The binder, an antibody Fv, covers a patch of strands and adjoining loops on a bacterial DUF4926 domain-containing protein, where hydrophobic side chains mix with polar and charged ones.

Target: MFKELDIAVLRRDVPEHDLKSGDIGAIVHCYDVGEMYEVEFVDAGGKTVALLTLGAADIRAMDGSEILHVRGLEKAAA

Starting design: VH: EVQLQQSGAELVKPGASVKLSCTASGFTYPFFFFHWVKQRPEKGLEWIGRIILNYGDTKYDPKFQDKATITADTSSNTAYLQLSSLTSEDTAVYYCAGREISPRVYWGQGTTLTVSS VL: DIQMTQSPASLSASVGETVTITCRASGNIRRRLAWYQQKQGKSPQLLVYNSDFLADGVPSRFSGSGSGTQYSLKINSLQPEDFGSYYCQHNNGDPWTFGGGTKLEIK

Modelled complex:
């Protein structure tokens, strides 16, 4: 169970939103059912990449034995 | 693409009840949110409430708690708005709006309800 | 609950002008703000979500901005099809809270 402001780790890719498994987001709203949450994913500059409704199949808590690293975002060529 | 199709216009007497419907198609995510929105003539938009299709979970604006009942049928991907004890104040266009996992909101065509004495 | 105060209530402008519509939230909504266009007799259509994300198919002359409690929709170089009503909305899942609307009329 997540609470507002908890960190969540994405379990799967969401390519339509430029997200991959292992990306981290913040819980910004909790629904009363289904272990459903609004999760905000931001880039290093603080710009929102996506705000998604995700559930227990989509996210997990961070493990204390994990090392954080960065992933570059892909952009459409002009 | 998500599409929302609403039931047809209704003309009803004060004191009656009415049940409006909205059927969604074209969504792929396992969760779908139906929202109901009221718009009286020359007035703004008022949120009535919403239902999460898969769970039947509802939430209402307090102003509509005793007026509106939102239900859904997962086998037909249809949400319903029941309005009770109708008065002239209930005359409005009622929209359903829906979304999957993102803030991308799709709107039905609206259903005109006329409550006439 | 969050209340949205939208201004102006009405606005007259000519084709080719630039206009700005504003919304003030009663508390910090962290850019969870959408803008809708509603032409007479039609359903609302999403223009902007999350303060500054342009919805698919919306012309680039529309832009949103703001953070905290203050938000704006800017329409550059108005076209005839831009006249109608505009609404802001706070949306962080539920509840939804709409501003009072702005009627944009041809001068």
């Amino acid at each position: 169970m997540f609470k507002e402001l908890d960190i969540a780790v994405l379990r799967r890719d969401v390519p339509e939103h430029d997200l991959k498994s292992g990306d981290i987001g913040a819980i910004v709203h909790c629904y009363d059912v289904g272990e459903m949450y609004e999760v905000e994913f931001v880039d290093a500059g603080g710009k929102t990449v996506a705000l998604l409704t995700l559930g227990a199949a989509d996210i997990r808590a961070m493990d204390g034995s994990e090392i954080l690293h960065v992933r570059g975002l892909e952009k459409a060529a002009a | 693409e998500v599409q929302l199709q609403q039931s047809g216009a209704e003309l009803v007497k004060p004191g009656a009840s009415v049940k409006l419907s909205c059927t969604a198609s074209g969504f792929t995510y396992p969760f779908f949110f139906f929202h109901w929105v009221k718009q009286r003539p020359e007035k703004g938009l008022e949120w009535i409430g919403r239902i999460i299709l898969n769970y039947g979970d509802t939430k209402y604006d307090p102003k509509f708690q005793d007026k509106a009942t939102i239900t859904a049928d997962t086998s037909s991907n249809t949400a319903y708005l029941q309005l009770s004890s109708l008065t002239s104040e209930d005359t409005a266009v009622y929209y359903c709006a829906g979304r999957e996992i993102s803030p991308r909101v799709y709107w039905g065509q609206g259903t005109t309800l006329t409550v006439s004495s | 609950d969050i209340q949205m105060t939208q201004s102006p209530a009405s606005l007259s402008a000519s084709v080719g002008e630039t206009v700005t519509i504003t919304c003030r939230a009663s508390g910090n909504i962290r850019r969870r703000l959408a803008w809708y266009q509603q032409k007479q007799g039609k359903s609302p259509q999403l223009l902007v979500y999350n303060s500054d994300f342009l919805a698919d198919g919306v012309p680039s002359r529309f832009s949103g901005s703001g953070s905290g409690t203050q938000y704006s929709l800017k329409i550059n170089s108005l076209q005839p099809e831009d006249f109608g009503s505009y609404y802001c909305q706070h949306n962080n899942g539920d509840p939804w809270t709409f501003g009072g609307g702005t009627k944009l009329e041809i001068k």

Numbering runs sequentially along each chain, following no antibody scheme. Every structure and outcome here comes from computational prediction rather than measurement.

## Trial 1

Q: Does heavy-chain I52->L + light-chain F53->Y improve predicted affinity?

A: No, it drops. Heavy-chain I52 packs against target M36, and light-chain F53 against target T48. Both swaps are conservative, yet the variant has no reliable pose to show which matters.

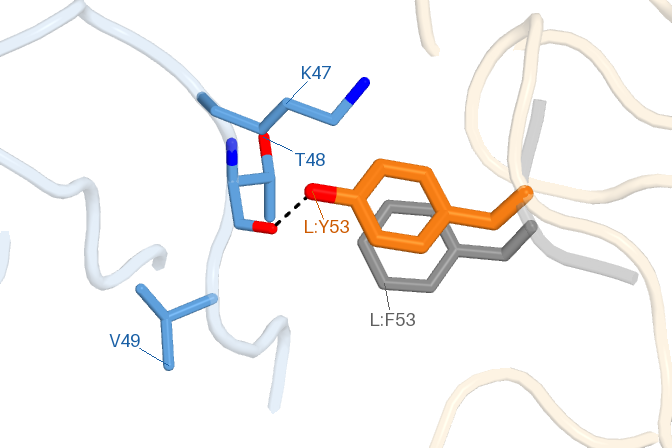
Light-chain F53->Y, with the old side chain gray, the new one orange, and target K47, T48 and V49 blue. Only one of the repeated predictions is pictured each time, with dashes for its possible hydrogen bonds; the discussion ignores those that don't recur across predictions.

## Trial 2

Q: Is heavy-chain Y55->I + light-chain N50->F predicted to bind more tightly or loosely?

A: Far more loosely. Heavy-chain Y55 covers target V33, G34 and M36, while light-chain N50 grazes target L51. The variant cannot be placed confidently, leaving the cause unclear.

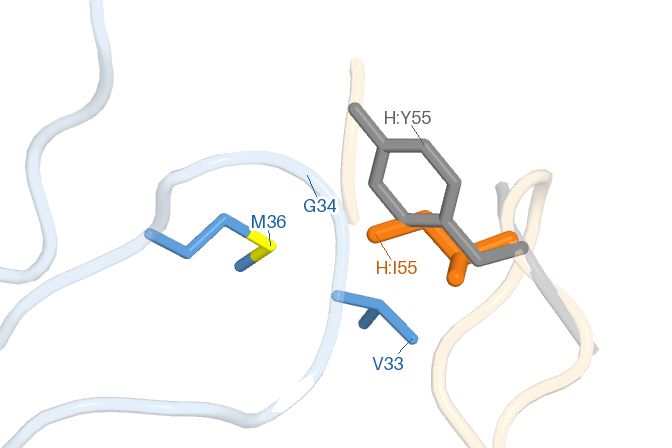
Heavy-chain Y55->I, overlaid on the earlier pose, with target V33, G34 and M36.

## Trial 3

Q: Does heavy-chain I52->F + light-chain D94->H compromise predicted recognition?

A: Yes, severely. Light-chain D94 only brushes target H29 and Y31. A ring replacing heavy-chain I52 might crowd target M36, but with two swaps and no trustworthy pose, that is conjecture.

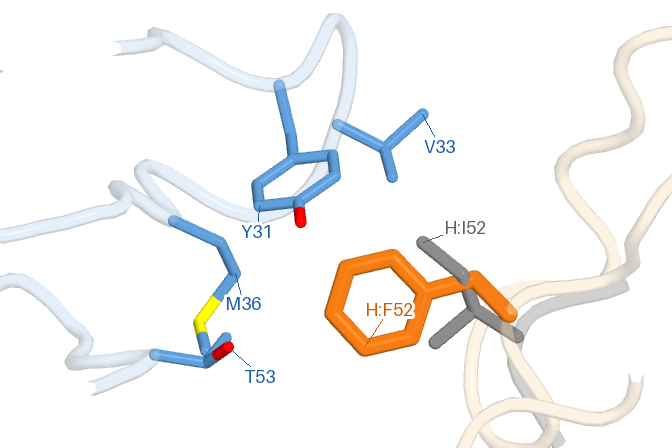
Heavy-chain I52->F with target Y31, V33, M36 and T53.

## Trial 4

Q: Is light-chain P95->V expected to favour binding?

A: Yes, and it is carried forward. Neither residue steadily touches the target. Nearby, light-chain G93 gains a backbone hydrogen bond to target Y31, and light-chain D94 packs against that tyrosine, while light-chain N92 loses its bond to target V28's backbone. Removing proline's constraint plausibly lets the loop resettle.

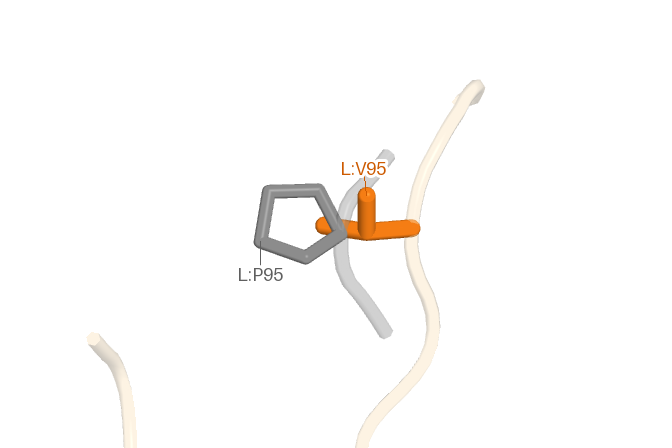
Light-chain P95->V, with no target residue close enough to draw.

## Trial 5

Q: With heavy-chain F33->W, is the modelled complex more or less stable?

A: Less stable. Both rings contact target Y31, M36 and T53, so the contacts offer no explanation. Phenylalanine may simply fit the space better.

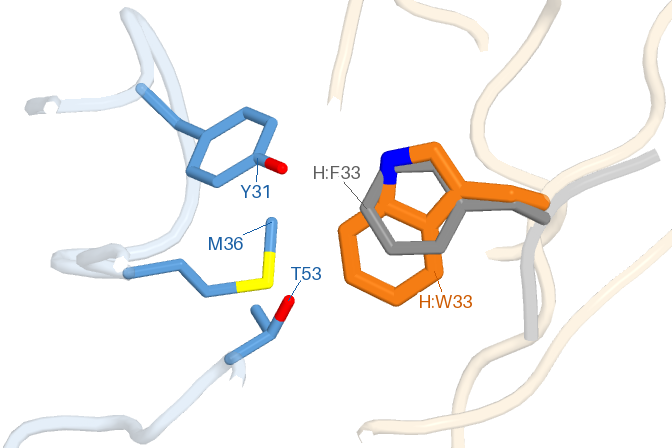
Heavy-chain F33->W with target Y31, M36 and T53.

## Trial 6

Q: Does heavy-chain Y29->V + S102->L improve predicted affinity?

A: No, it drops. Valine cannot keep the tyrosine's hydrogen bond to target E16. Leucine packs against target L51, which serine only skims, but heavy-chain I101 loses its packing with target L52 and its backbone bond to target T53. Either swap could be responsible.

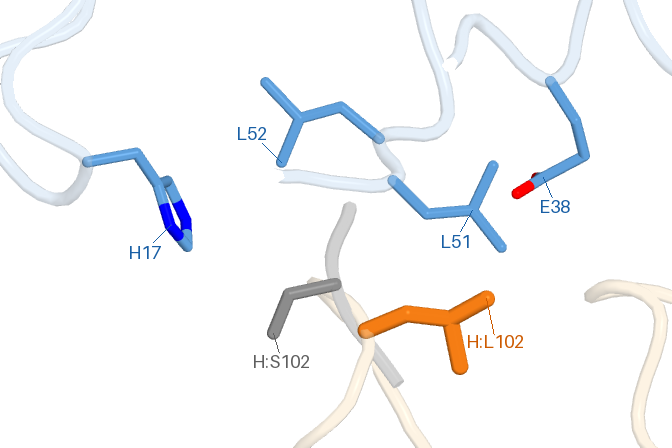
Heavy-chain S102->L with target H17, E38, L51 and L52.

## Trial 7

Q: Is heavy-chain F33->N + D57->L predicted to bind more tightly or loosely?

A: Far more loosely, with no dependable pose. Asparagine replaces the ring lying against target Y31, M36 and T53, and leucine replaces the aspartate against target V33. Losing the ring is a plausible but unisolated cause.

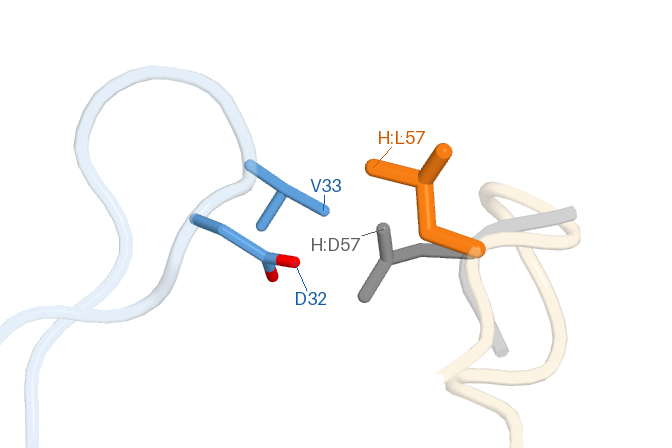
Heavy-chain D57->L with target D32 and V33.

## Trial 8

Q: Does heavy-chain Y55->F + S102->T compromise predicted recognition?

A: Yes, severely. Phenylalanine still covers target V33, G34 and M36, and threonine, like serine, grazes target H17, L51 and L52. Heavy-chain I101 loses contact with target L52, but that hardly explains so large a decline.

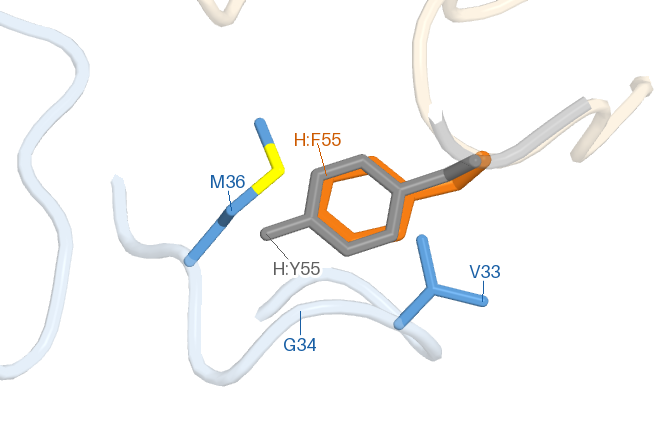
Heavy-chain Y55->F with target V33, G34 and M36.

## Trial 9

Q: Is heavy-chain D57->Y + R99->K expected to favour binding?

A: No, it is strongly unfavourable, and the pose is uncertain. Heavy-chain R99 forms a salt bridge with target E38 and hydrogen bonds to target Y31 and T53. Lysine keeps the charge but probably cannot span that network. The bulkier tyrosine near target V33 may also contribute.

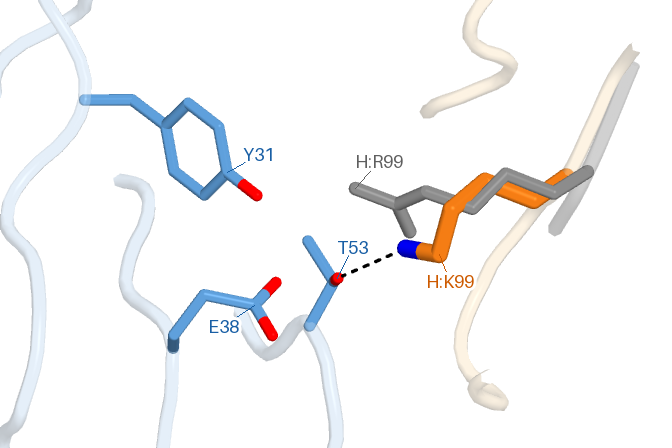
Heavy-chain R99->K with target Y31, E38 and T53.

## Trial 10

Q: With heavy-chain Y55->Q, is the modelled complex more or less stable?

A: About equally stable, so tyrosine stays. Glutamine keeps target V33 and M36 but misses G34, and heavy-chain I101 loses its packing against target T53. The ring appears dispensable.

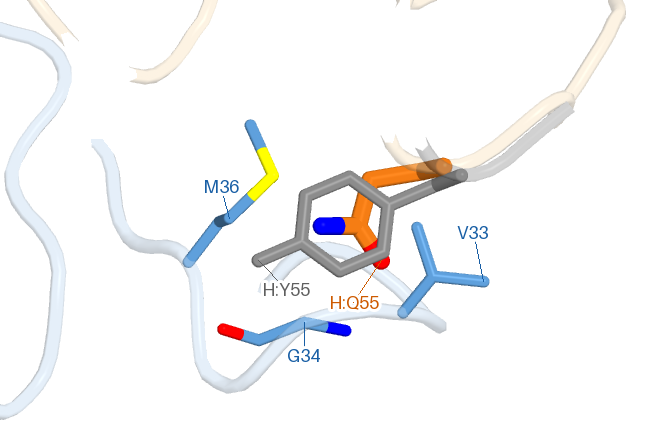
Heavy-chain Y55->Q with target V33, G34 and M36.

## Trial 11

Q: Does light-chain R32->G improve predicted affinity?

A: No, it drops. Arginine packs against target L51, which glycine scarcely reaches. Light-chain N92 picks up that contact and light-chain R31 meets target K47 and T48, but heavy-chain Y29 and I101 lose target E16 and L52, respectively. The long side chain may help seat both chains.

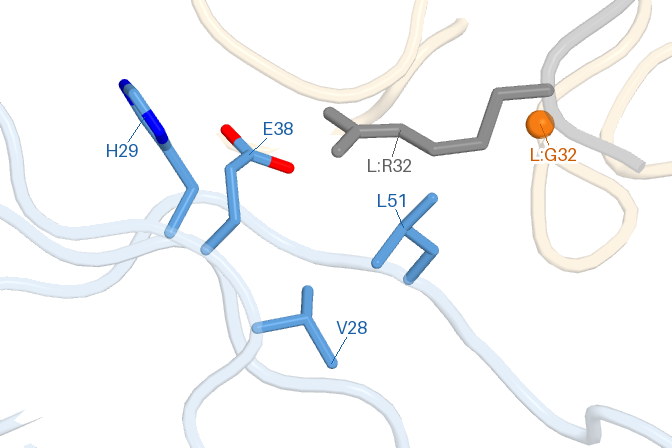
Light-chain R32->G with target V28, H29, E38 and L51.

## Trial 12

Q: Is heavy-chain R99->W + S102->Y predicted to bind more tightly or loosely?

A: Far more loosely, with no credible pose. Tryptophan cannot reproduce arginine's salt bridge to target E38, and tyrosine adds bulk where serine skirts target H17, L51 and L52. Either could disrupt the loop's fit.

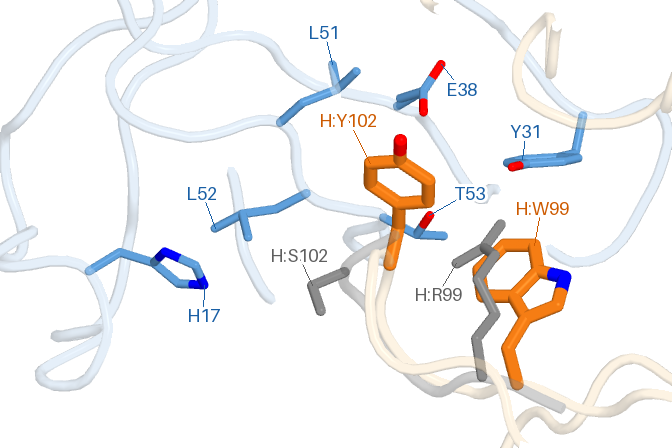
Heavy-chain R99->W + S102->Y with target H17, Y31, E38, L51, L52 and T53.

## Trial 13

Q: Does heavy-chain F33->H compromise predicted recognition?

A: Yes. Histidine keeps target Y31 but loses M36 and T53, although light-chain F53 gains contact with target V49. With tryptophan also faring worse, this site seems to prefer a nonpolar ring of phenylalanine's size.

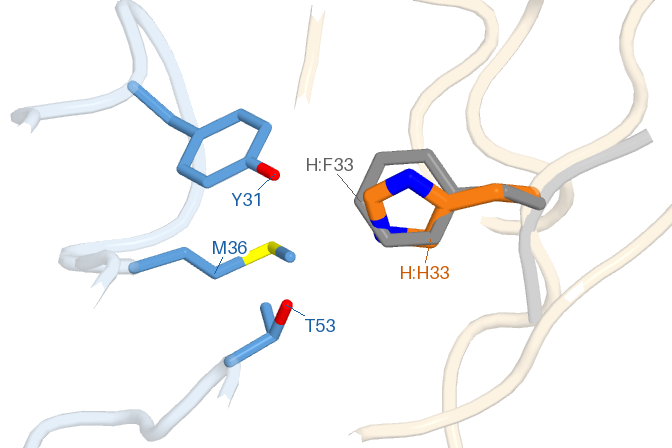
Heavy-chain F33->H with target Y31, M36 and T53.

## Trial 14

Q: Is light-chain N91->D + D94->E expected to favour binding?

A: Yes, and both swaps join the best design so far. Position 91 makes no steady target contact either way. Where aspartate 94 rests on target Y31, the longer glutamate packs against and hydrogen-bonds to target H29. Heavy-chain K59 also gains a salt bridge with target D32. This trial alone cannot divide the credit.

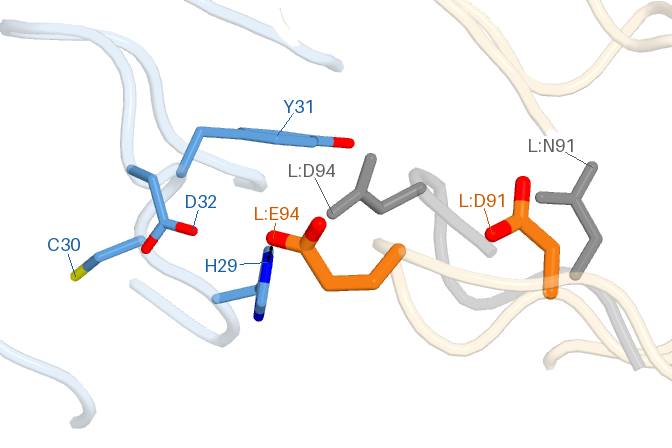
Light-chain N91->D + D94->E with target H29, C30, Y31 and D32.

## Trial 15

Q: With light-chain E94->D, is the modelled complex more or less stable?

A: Much less stable, so glutamate matters, at least alongside light-chain D91. Aspartate still bonds to target H29 and also touches Y31, but heavy-chain F33 and Y55 lose target M36, and heavy-chain I101 loses target L52. Reaching H29 with a shorter side chain may pull the binder out of position.

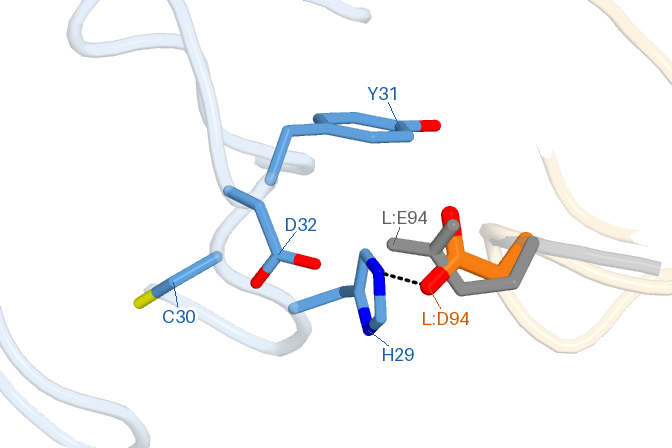
Light-chain E94->D with target H29, C30, Y31 and D32.

## Trial 16

Q: Does heavy-chain I101->L + light-chain E94->D improve predicted affinity?

A: No, it drops sharply. Leucine keeps target L52 and the backbone bond to target T53, but loses the packing against T53. Aspartate again contacts target H29 and Y31, and light-chain F53 gains target T48. Since E94->D alone is very costly, leucine's own effect is unclear.

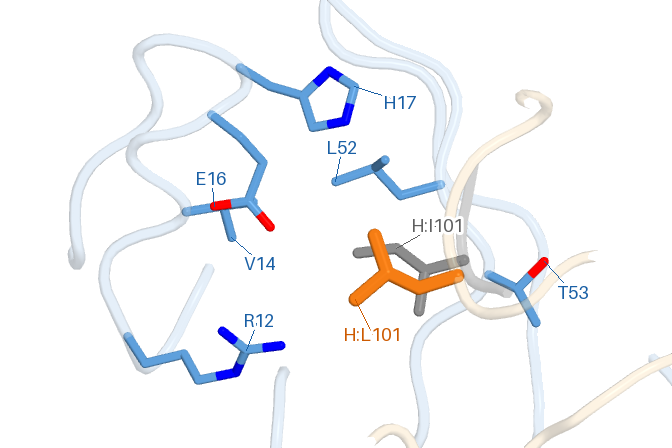
Heavy-chain I101->L with target R12, V14, E16, H17, L52 and T53.

## Trial 17

Q: Is heavy-chain N54->E + S102->D predicted to bind more tightly or loosely?

A: More tightly, and both swaps are kept. Position 54 has no steady target contact before or after. Aspartate 102 packs against and hydrogen-bonds to target H17, which serine only brushes. It lies near the like-charged target E16, but a new salt bridge from heavy-chain R104 to E16 may offset the repulsion. Neither swap is tested alone.

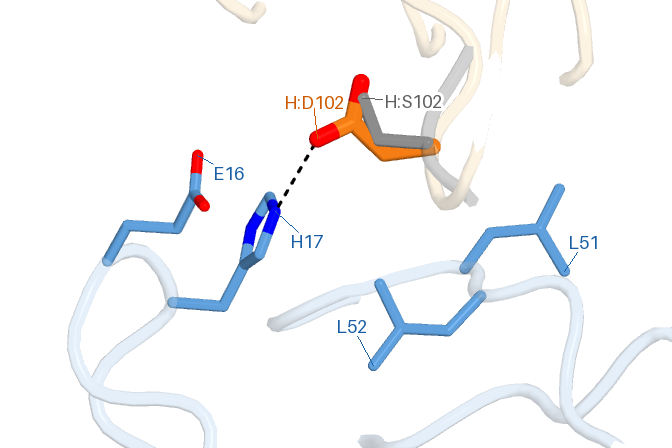
Heavy-chain S102->D with target E16, H17, L51 and L52.

## What the target wants

The best design overall carries heavy-chain N54->E + S102->D and light-chain N91->D + D94->E + P95->V. It has a confidently modelled interface and is predicted to bind far better than the start.

Final design: VH: EVQLQQSGAELVKPGASVKLSCTASGFTYPFFFFHWVKQRPEKGLEWIGRIILEYGDTKYDPKFQDKATITADTSSNTAYLQLSSLTSEDTAVYYCAGREIDPRVYWGQGTTLTVSS VL: DIQMTQSPASLSASVGETVTITCRASGNIRRRLAWYQQKQGKSPQLLVYNSDFLADGVPSRFSGSGSGTQYSLKINSLQPEDFGSYYCQHDNGEVWTFGGGTKLEIK

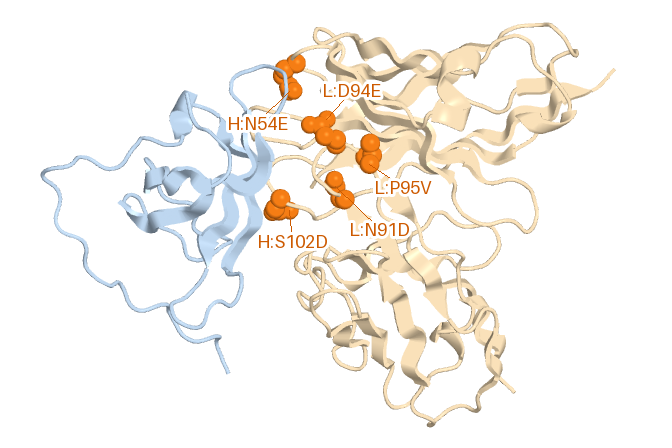
The final complex, with the target pale blue, the binder pale orange and the changed side chains as orange spheres.

At the centre, the predictions favour phenylalanine at heavy-chain 33, against target Y31, M36 and T53. They also retain heavy-chain I52 on target M36, heavy-chain R99 pairing with target E38, and heavy-chain I101 packing on target L52 and bonding backbone to backbone with target T53, though these three are only ever changed in paired swaps.

Around the rim, they favour acids that reach the target's histidines: light-chain E94 for H29 and, less certainly, heavy-chain D102 for H17. Target E16 and D32 find basic partners in heavy-chain R104 and K59. Light-chain 95 does better as valine than proline, and heavy-chain 55 accepts tyrosine or glutamine.

The predictions argue against a larger or more polar ring at heavy-chain 33, shortening light-chain E94, and stripping away the light-chain R32 side chain that lies against target L51.